Designing a minibinder against a PTS sugar transporter subunit IIA

The target was subunit IIA of a PTS sugar transporter from Bacillales, possibly just one domain of the protein. The site spanned target residues E28 to G32, a helical face from P97 to I104, and a stretch from K117 to R136.

Target sequence: MRNEDIVKPWILIVTHGEFGKELKKSAEMIMGQMQDTYCFSLLEEMDPLELKNQINDVLNNAPGESIIFTDIFGGTPSNIAATFSKKHYVISGVNLPMIVEAEISRTQMEIRDLIQKIIHSASEGIQNISEIMSERERI

Starting 64-residue binder: MKKQVEEAKKQIRELYRKYKGSKDSQIKFHLRIGMYLVENMTEPIKDNLRRLRTPLNTLRWLVS

Folding the sequences together gives this model.
């Protein structure tokens, strides 16, 4: 599929506190500036409806289906993001490989394939380095 | 600085050519990062070398 035929999904990162904002900063240290990528922070005294309205205001401008990353499964950010899941893809448990893969691949494949690749990269990026190092020393 | 960036890009392209058939998920992932940077490098130039060195050093470790 040609890149010009792919509608570029936006990336939204919705988390307790500034976690998502700092994750984006870390991803940008690796990838450079990330366009069409927005962070939303659930603050200590914030009305959850305010968070929902902030997300909705951004998604109203998105060119199509977007990806919403959240932190802990079942937390307030995830529950709010789930209200957009009819049209958009919501993935909990965000980590840095997830964000990096989304940036690399979002212009290269259809969103259903993209979601599968993001989840795979997130999982495969979790490694027991202690075991790897122990195995290298025995060989 | 500009010569060092071009050398880092060259090394990433060589690693891609040699290891693009790898079944190791971490080699494949870091090759994708490296090629993304090679193809999408923008300003500022001083940050480009640091960003290229990350996947380069990771790949060298992974294949050692």
């Amino acid at each position: 599929m040609r890149n010009e035929d792919i509608v570029k999904p936006w990336i939204l990162i919705v988390t307790h506190g500034e976690f998502g904002k700092e994750l984006k900063k870390s991803a940008e240290m690796i990838m450079g500036q990330m366009q069409d990528t927005y962070c939303f922070s659930l603050l200590e005294e914030m009305d959850p409806l305010e968070l929902k309205n902030q997300i909705n205001d951004v998604l109203n401008n998105a060119p199509g289906e977007s990806i919403i990353f959240t932190d802990i499964f079942g937390g307030t950010p995830s529950n709010i993001a789930a209200t957009f899941s009819k049209k958009h893809y919501v993935i909990s448990g965000v980590n840095l490989p997830m964000i990096v893969e989304a940036e690399i691949s979002r212009t290269q494949m259809e969103i259903r394939d993209l979601i599968q690749k993001i989840i795979h990269s997130a999982s495969e990026g979790i490694q027991n380095i202690s075991e790897i190092m122990s195995e290298r020393e025995r060989i | 600085m500009k010569k060092q960036v071009e050398e880092a890009k060259k090394q990433i392209r060589e690693l891609y050519r040699k290891y693009k058939g790898s079944k190791d998920s971490q080699i494949k992932f870091h090759l994708r990062i490296g090629m993304y940077l090679v193809e999408n490098m923008t300003e500022p130039i001083k940050d480009n070398l640091r960003r290229l060195r990350t996947p380069l050093n990771t790949l060298r470790w992974l294949v050692s």

All structures and outcomes here were computed rather than measured, and real binding may differ. Each step made changes to the reference, the best design up to that point, and was compared with it.

Step 1. F29->V/R51->K was predicted to diminish binding sharply. Binder F29, on helix 2, had rested against target P97, V100 and E101. Binder R51, on helix 3, had hydrogen-bonded to the backbone of target E28 and M29. Valine is smaller than phenylalanine and lysine lacks arginine's branched bonding group, but the variant could not be placed reliably, leaving the cause open.

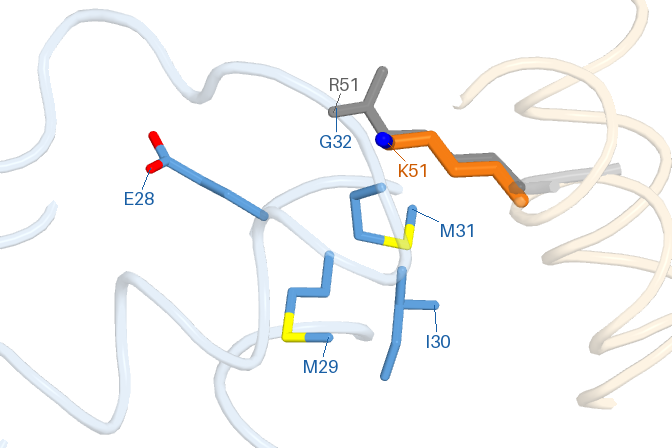
R51->K near target E28 to G32, with the old side chain gray, the new one orange and target residues blue. Throughout, dashed lines are the polar contacts of just the one model drawn; the text follows the consensus of the predictions, so the two can differ.

Step 2. E39->P/K46->E ranked better and became the reference. Neither position, on helices 2 and 3, touched the target consistently before or after, and binder R50 lost its hydrogen bond to the backbone of target M29. The contacts did not explain the gain.

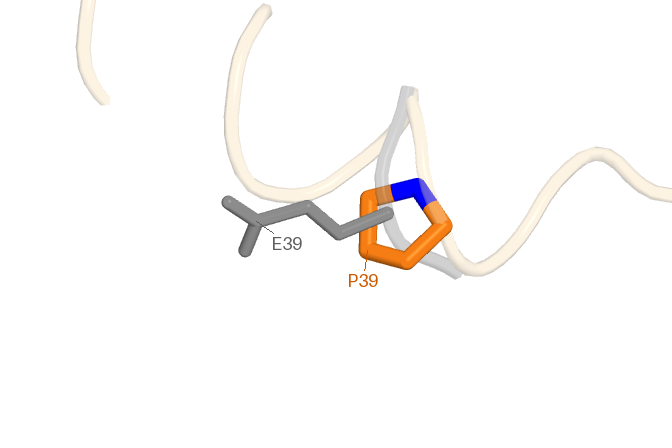
E39->P, with no target residue close enough to draw.

Step 3. S25->R/F29->L ranked far worse. Binder S25, on helix 2, had hydrogen-bonded to target E124, and no dependable complex emerged after the changes. Arginine could pair with glutamate in principle, but may have been too long here, or leucine may have covered target P97 and V100 less well than the ring.

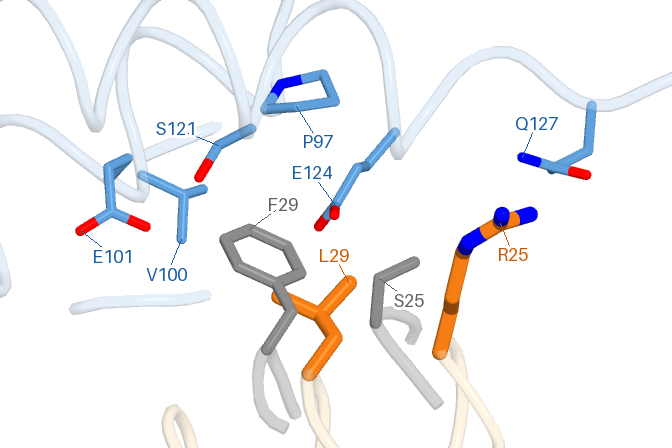
F29->L and S25->R beside target P97, V100, E101 and E124.

Step 4. With F29->H/Y36->H/L37->K/R51->M, the complex was predicted to be greatly destabilized. On helix 2, binder Y36 had lain against target M31, E103 and I104, hydrogen-bonding to E103, while binder L37 also touched M31. The variant's position was uncertain. It brought polar groups to largely greasy surfaces and removed R51's bonding group, and any of these could have hurt.

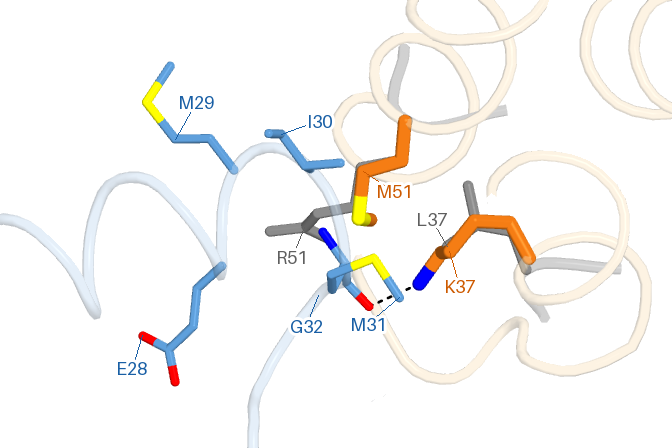
R51->M and L37->K beside target E28 to G32.

Step 5. I33->N/Y36->W was predicted to diminish binding greatly. Binder I33, on helix 2, had packed against target V100. Asparagine is a poor partner for valine, and tryptophan might have crowded the space tyrosine filled, though no trustworthy arrangement was found to check either idea.

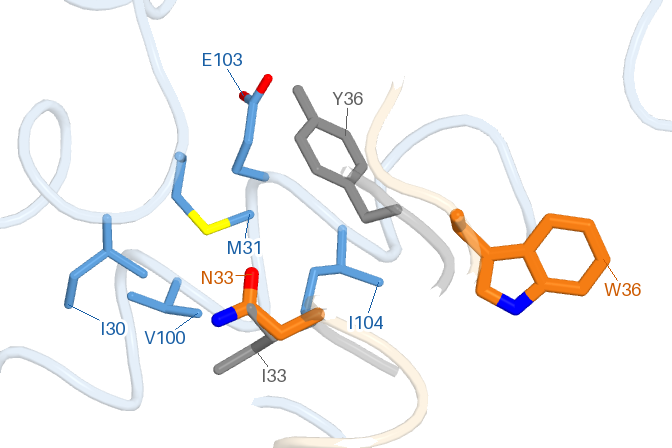
Y36->W and I33->N, overlaid on the earlier design's pose, near target M31, V100, E103 and I104.

Step 6. Y36->F/W61->F ranked far worse. Binder F36 kept the packing against target M31, E103 and I104 but, lacking a hydroxyl, lost the hydrogen bond to E103. On helix 3, position 61 shifted its packing from target R136 to M133, with its backbone bonding to R136. Binder R51 also lost its bond to target M29. The hydroxyl plausibly mattered, but its effect was not isolated.

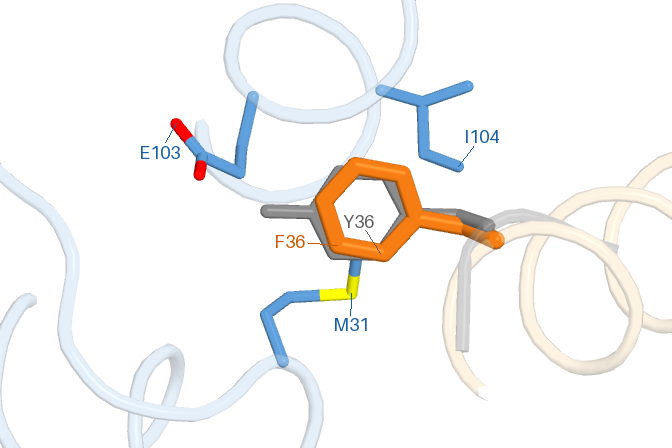
Y36->F beside target M31, E103 and I104.

Step 7. M41->L/I45->D/L59->I/R60->E was predicted to stabilize the complex and was carried forward. Binder loop residue 41 had grazed target M31 and G32, and now grazed only M31. Position 45 in the loop and positions 59 and 60 on helix 3 made no lasting target contact. The added negative charge might have suited the positively charged binder, but the contacts offered no explanation.

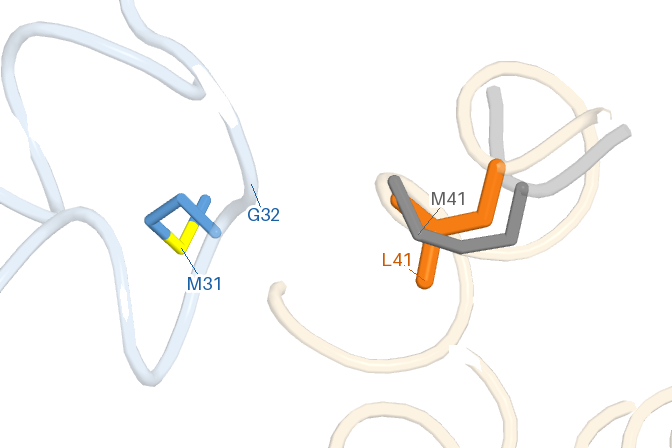
M41->L near target M31 and G32.

Step 8. R51->V/S64->E was predicted to diminish binding. Valine's side chain cannot donate hydrogen bonds, and it merely brushed target E28 to G32, where arginine had bonded and packed. The binder's terminal residue 64 stayed in faint contact with target R136, so position 51 was the likelier cause. A new hydrogen bond from binder R32 to target S105 did not compensate.

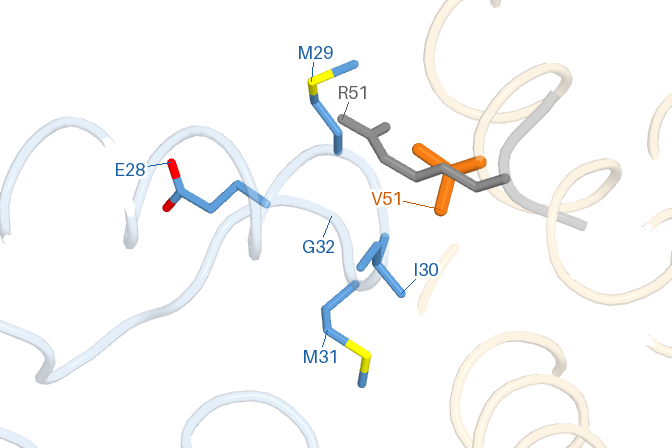
R51->V beside target E28 to G32.

Step 9. Y36->L/L37->A/R51->L/S64->A ranked far worse. Binder Y36 and L37 had both covered target M31, with R51 gripping the neighboring backbone. The variant had no convincing placement, perhaps because it had less bulk for that packing and lacked the bonding groups of both tyrosine and arginine.

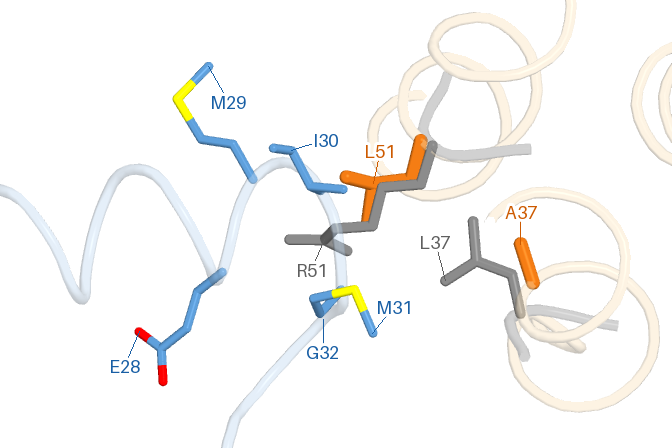
R51->L and L37->A near target E28 to G32.

Step 10. For F29->T/L62->A, the prediction was a large drop in binding. Threonine did not keep the ring's contacts with target P97, V100 and E101, and binder S25 and Q26 lost their hydrogen bonds to target E124. On helix 3, binder A62 gave up only a faint touch on target R136, though W61 lost its backbone bond there too. The pattern suggested that F29 helped seat the start of helix 2.

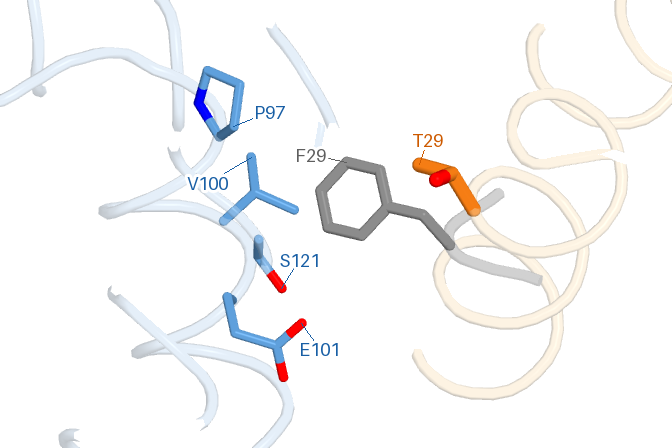
F29->T beside target P97, V100, E101 and S121.

Step 11. R51->S/S64->Q was predicted to destabilize the complex. Binder S51 still hydrogen-bonded to the backbone of target M29, but lost the bond to E28 and the packing on M29, I30 and G32. Binder Q64 only skimmed target R136, as serine had. Arginine's reach therefore seemed to matter along with its polarity.

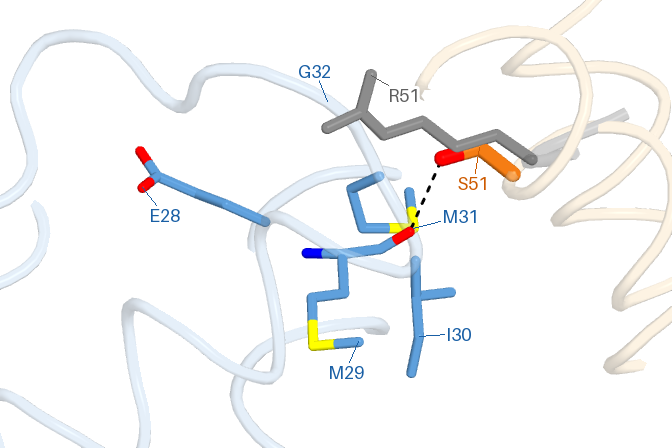
R51->S beside target E28 to G32.

Step 12. F29->P/R32->K/L41->M/R51->G ranked far worse. Binder R32, on helix 2, had formed a salt bridge with target E101 and leaned on I104. Lysine kept the charge, but proline can disrupt a helix and glycine left no side chain to reach target E28 and M29. With no reliable complex, these effects could not be separated.

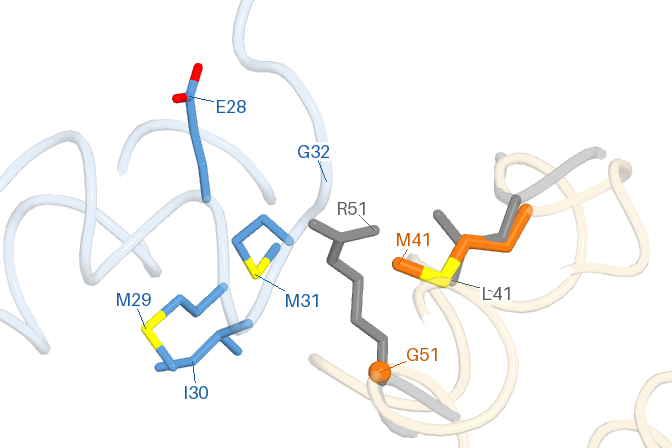
R51->G and L41->M, overlaid on the earlier design's pose, near target E28 to G32.

Step 13. Q26->A/Y36->Q/L41->I/S64->D was predicted to diminish binding markedly. Binder A26, on helix 2, lost the hydrogen bond to target E124's backbone. Binder Q36 still touched target M31 but no longer E103 or I104, suggesting that a flexible amide could not replace the ring. Binder I41 lost its light touch on M31, and D64 stayed marginal.

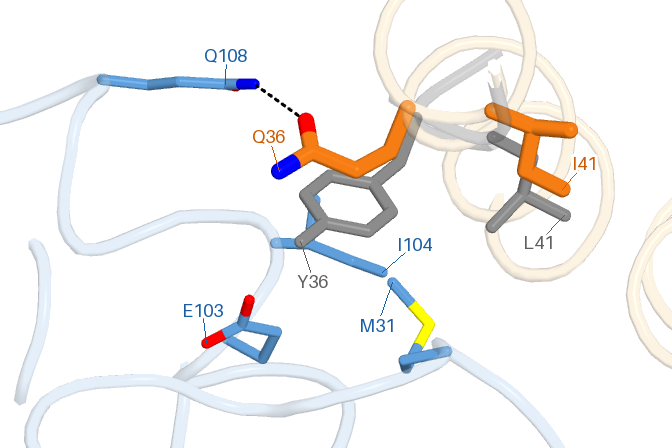
Y36->Q and L41->I near target M31, E103 and I104.

Step 14. I33->L/L37->V ranked worse. Binder L33 packed on target I30, M31 and I104 instead of V100, while the shorter V37 only grazed I30 and M31. Both side chains remained hydrophobic, so shape apparently mattered too.

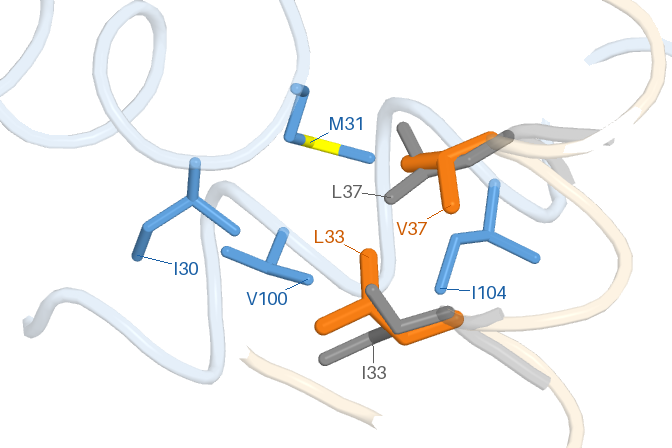
I33->L and L37->V among target I30, M31, V100 and I104.

Step 15. P55->A/L56->A was predicted to boost binding and became the reference. Neither helix 3 position contacted the target consistently before or after, and binder W61 lost its backbone bond to target R136. Replacing proline with helix-friendly alanine may have steadied the helix, but the contacts did not account for the gain.

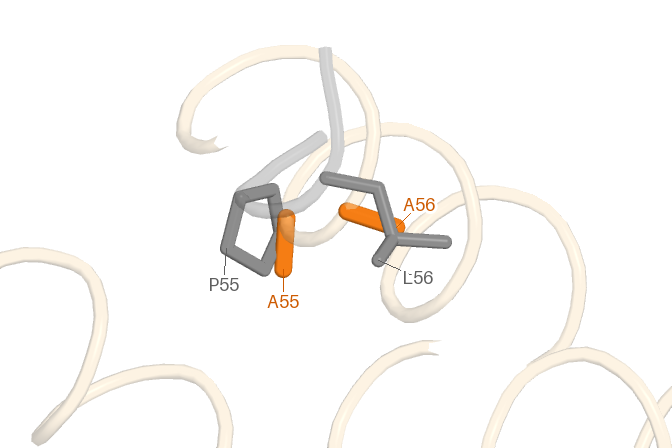
P55->A and L56->A, with no target residue close enough to draw.

Step 16. S25->R/Q26->S/F29->I/R51->F ranked far worse, and the variant could not be positioned with confidence. The changes replaced the binder's partners for target E124, its ring on target P97 and V100, and its hydrogen-bond donor to target E28 and M29. No single change could be blamed.

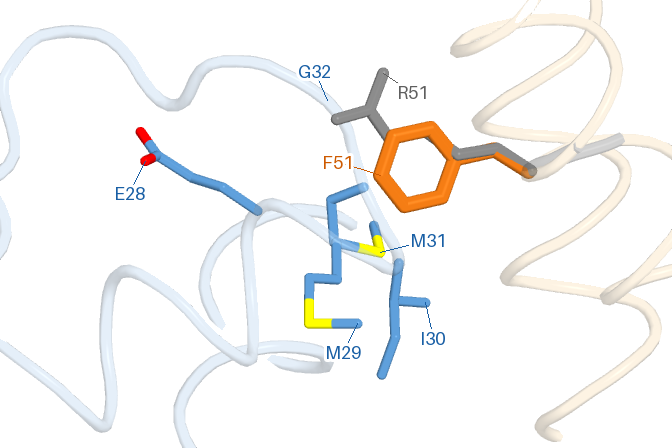
R51->F, overlaid on the earlier design's pose, beside target E28 to G32.

The best design came from step 15 and carried E39->P/M41->L/I45->D/K46->E/P55->A/L56->A/L59->I/R60->E. It ranked far better than the start, with a confidently predicted interface.

Final sequence: MKKQVEEAKKQIRELYRKYKGSKDSQIKFHLRIGMYLVPNLTEPDEDNLRRLRTAANTIEWLVS

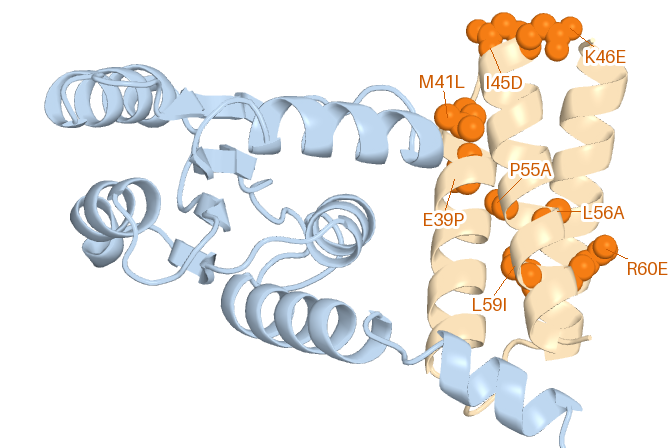
The final complex, with the target pale blue, the binder pale orange and side chains that differ from the start as orange spheres.

The predictions favored a binder whose helix 2 combined hydrophobic packing with well-placed polar groups. Binder F29 supplied a ring for target P97, V100 and E101, and I33 and L37 supplied aliphatic side chains for target V100 and M31. Binder Y36 both packed on target M31 and I104 and bonded to E103. Binder S25 and Q26 offered hydrogen bonds to target E124, and R32 a positive charge for target E101. On helix 3, binder R51 provided a long donor for the backbone of target E28 and M29.

The predictions argued against shrinking the aromatic residues, dropping the tyrosine hydroxyl, making the hydrophobic positions polar or replacing R51, although changes always came in groups and individual roles remained inferences. The favored changes all lay at the edge of the interface or away from it, leaving these contact residues in place.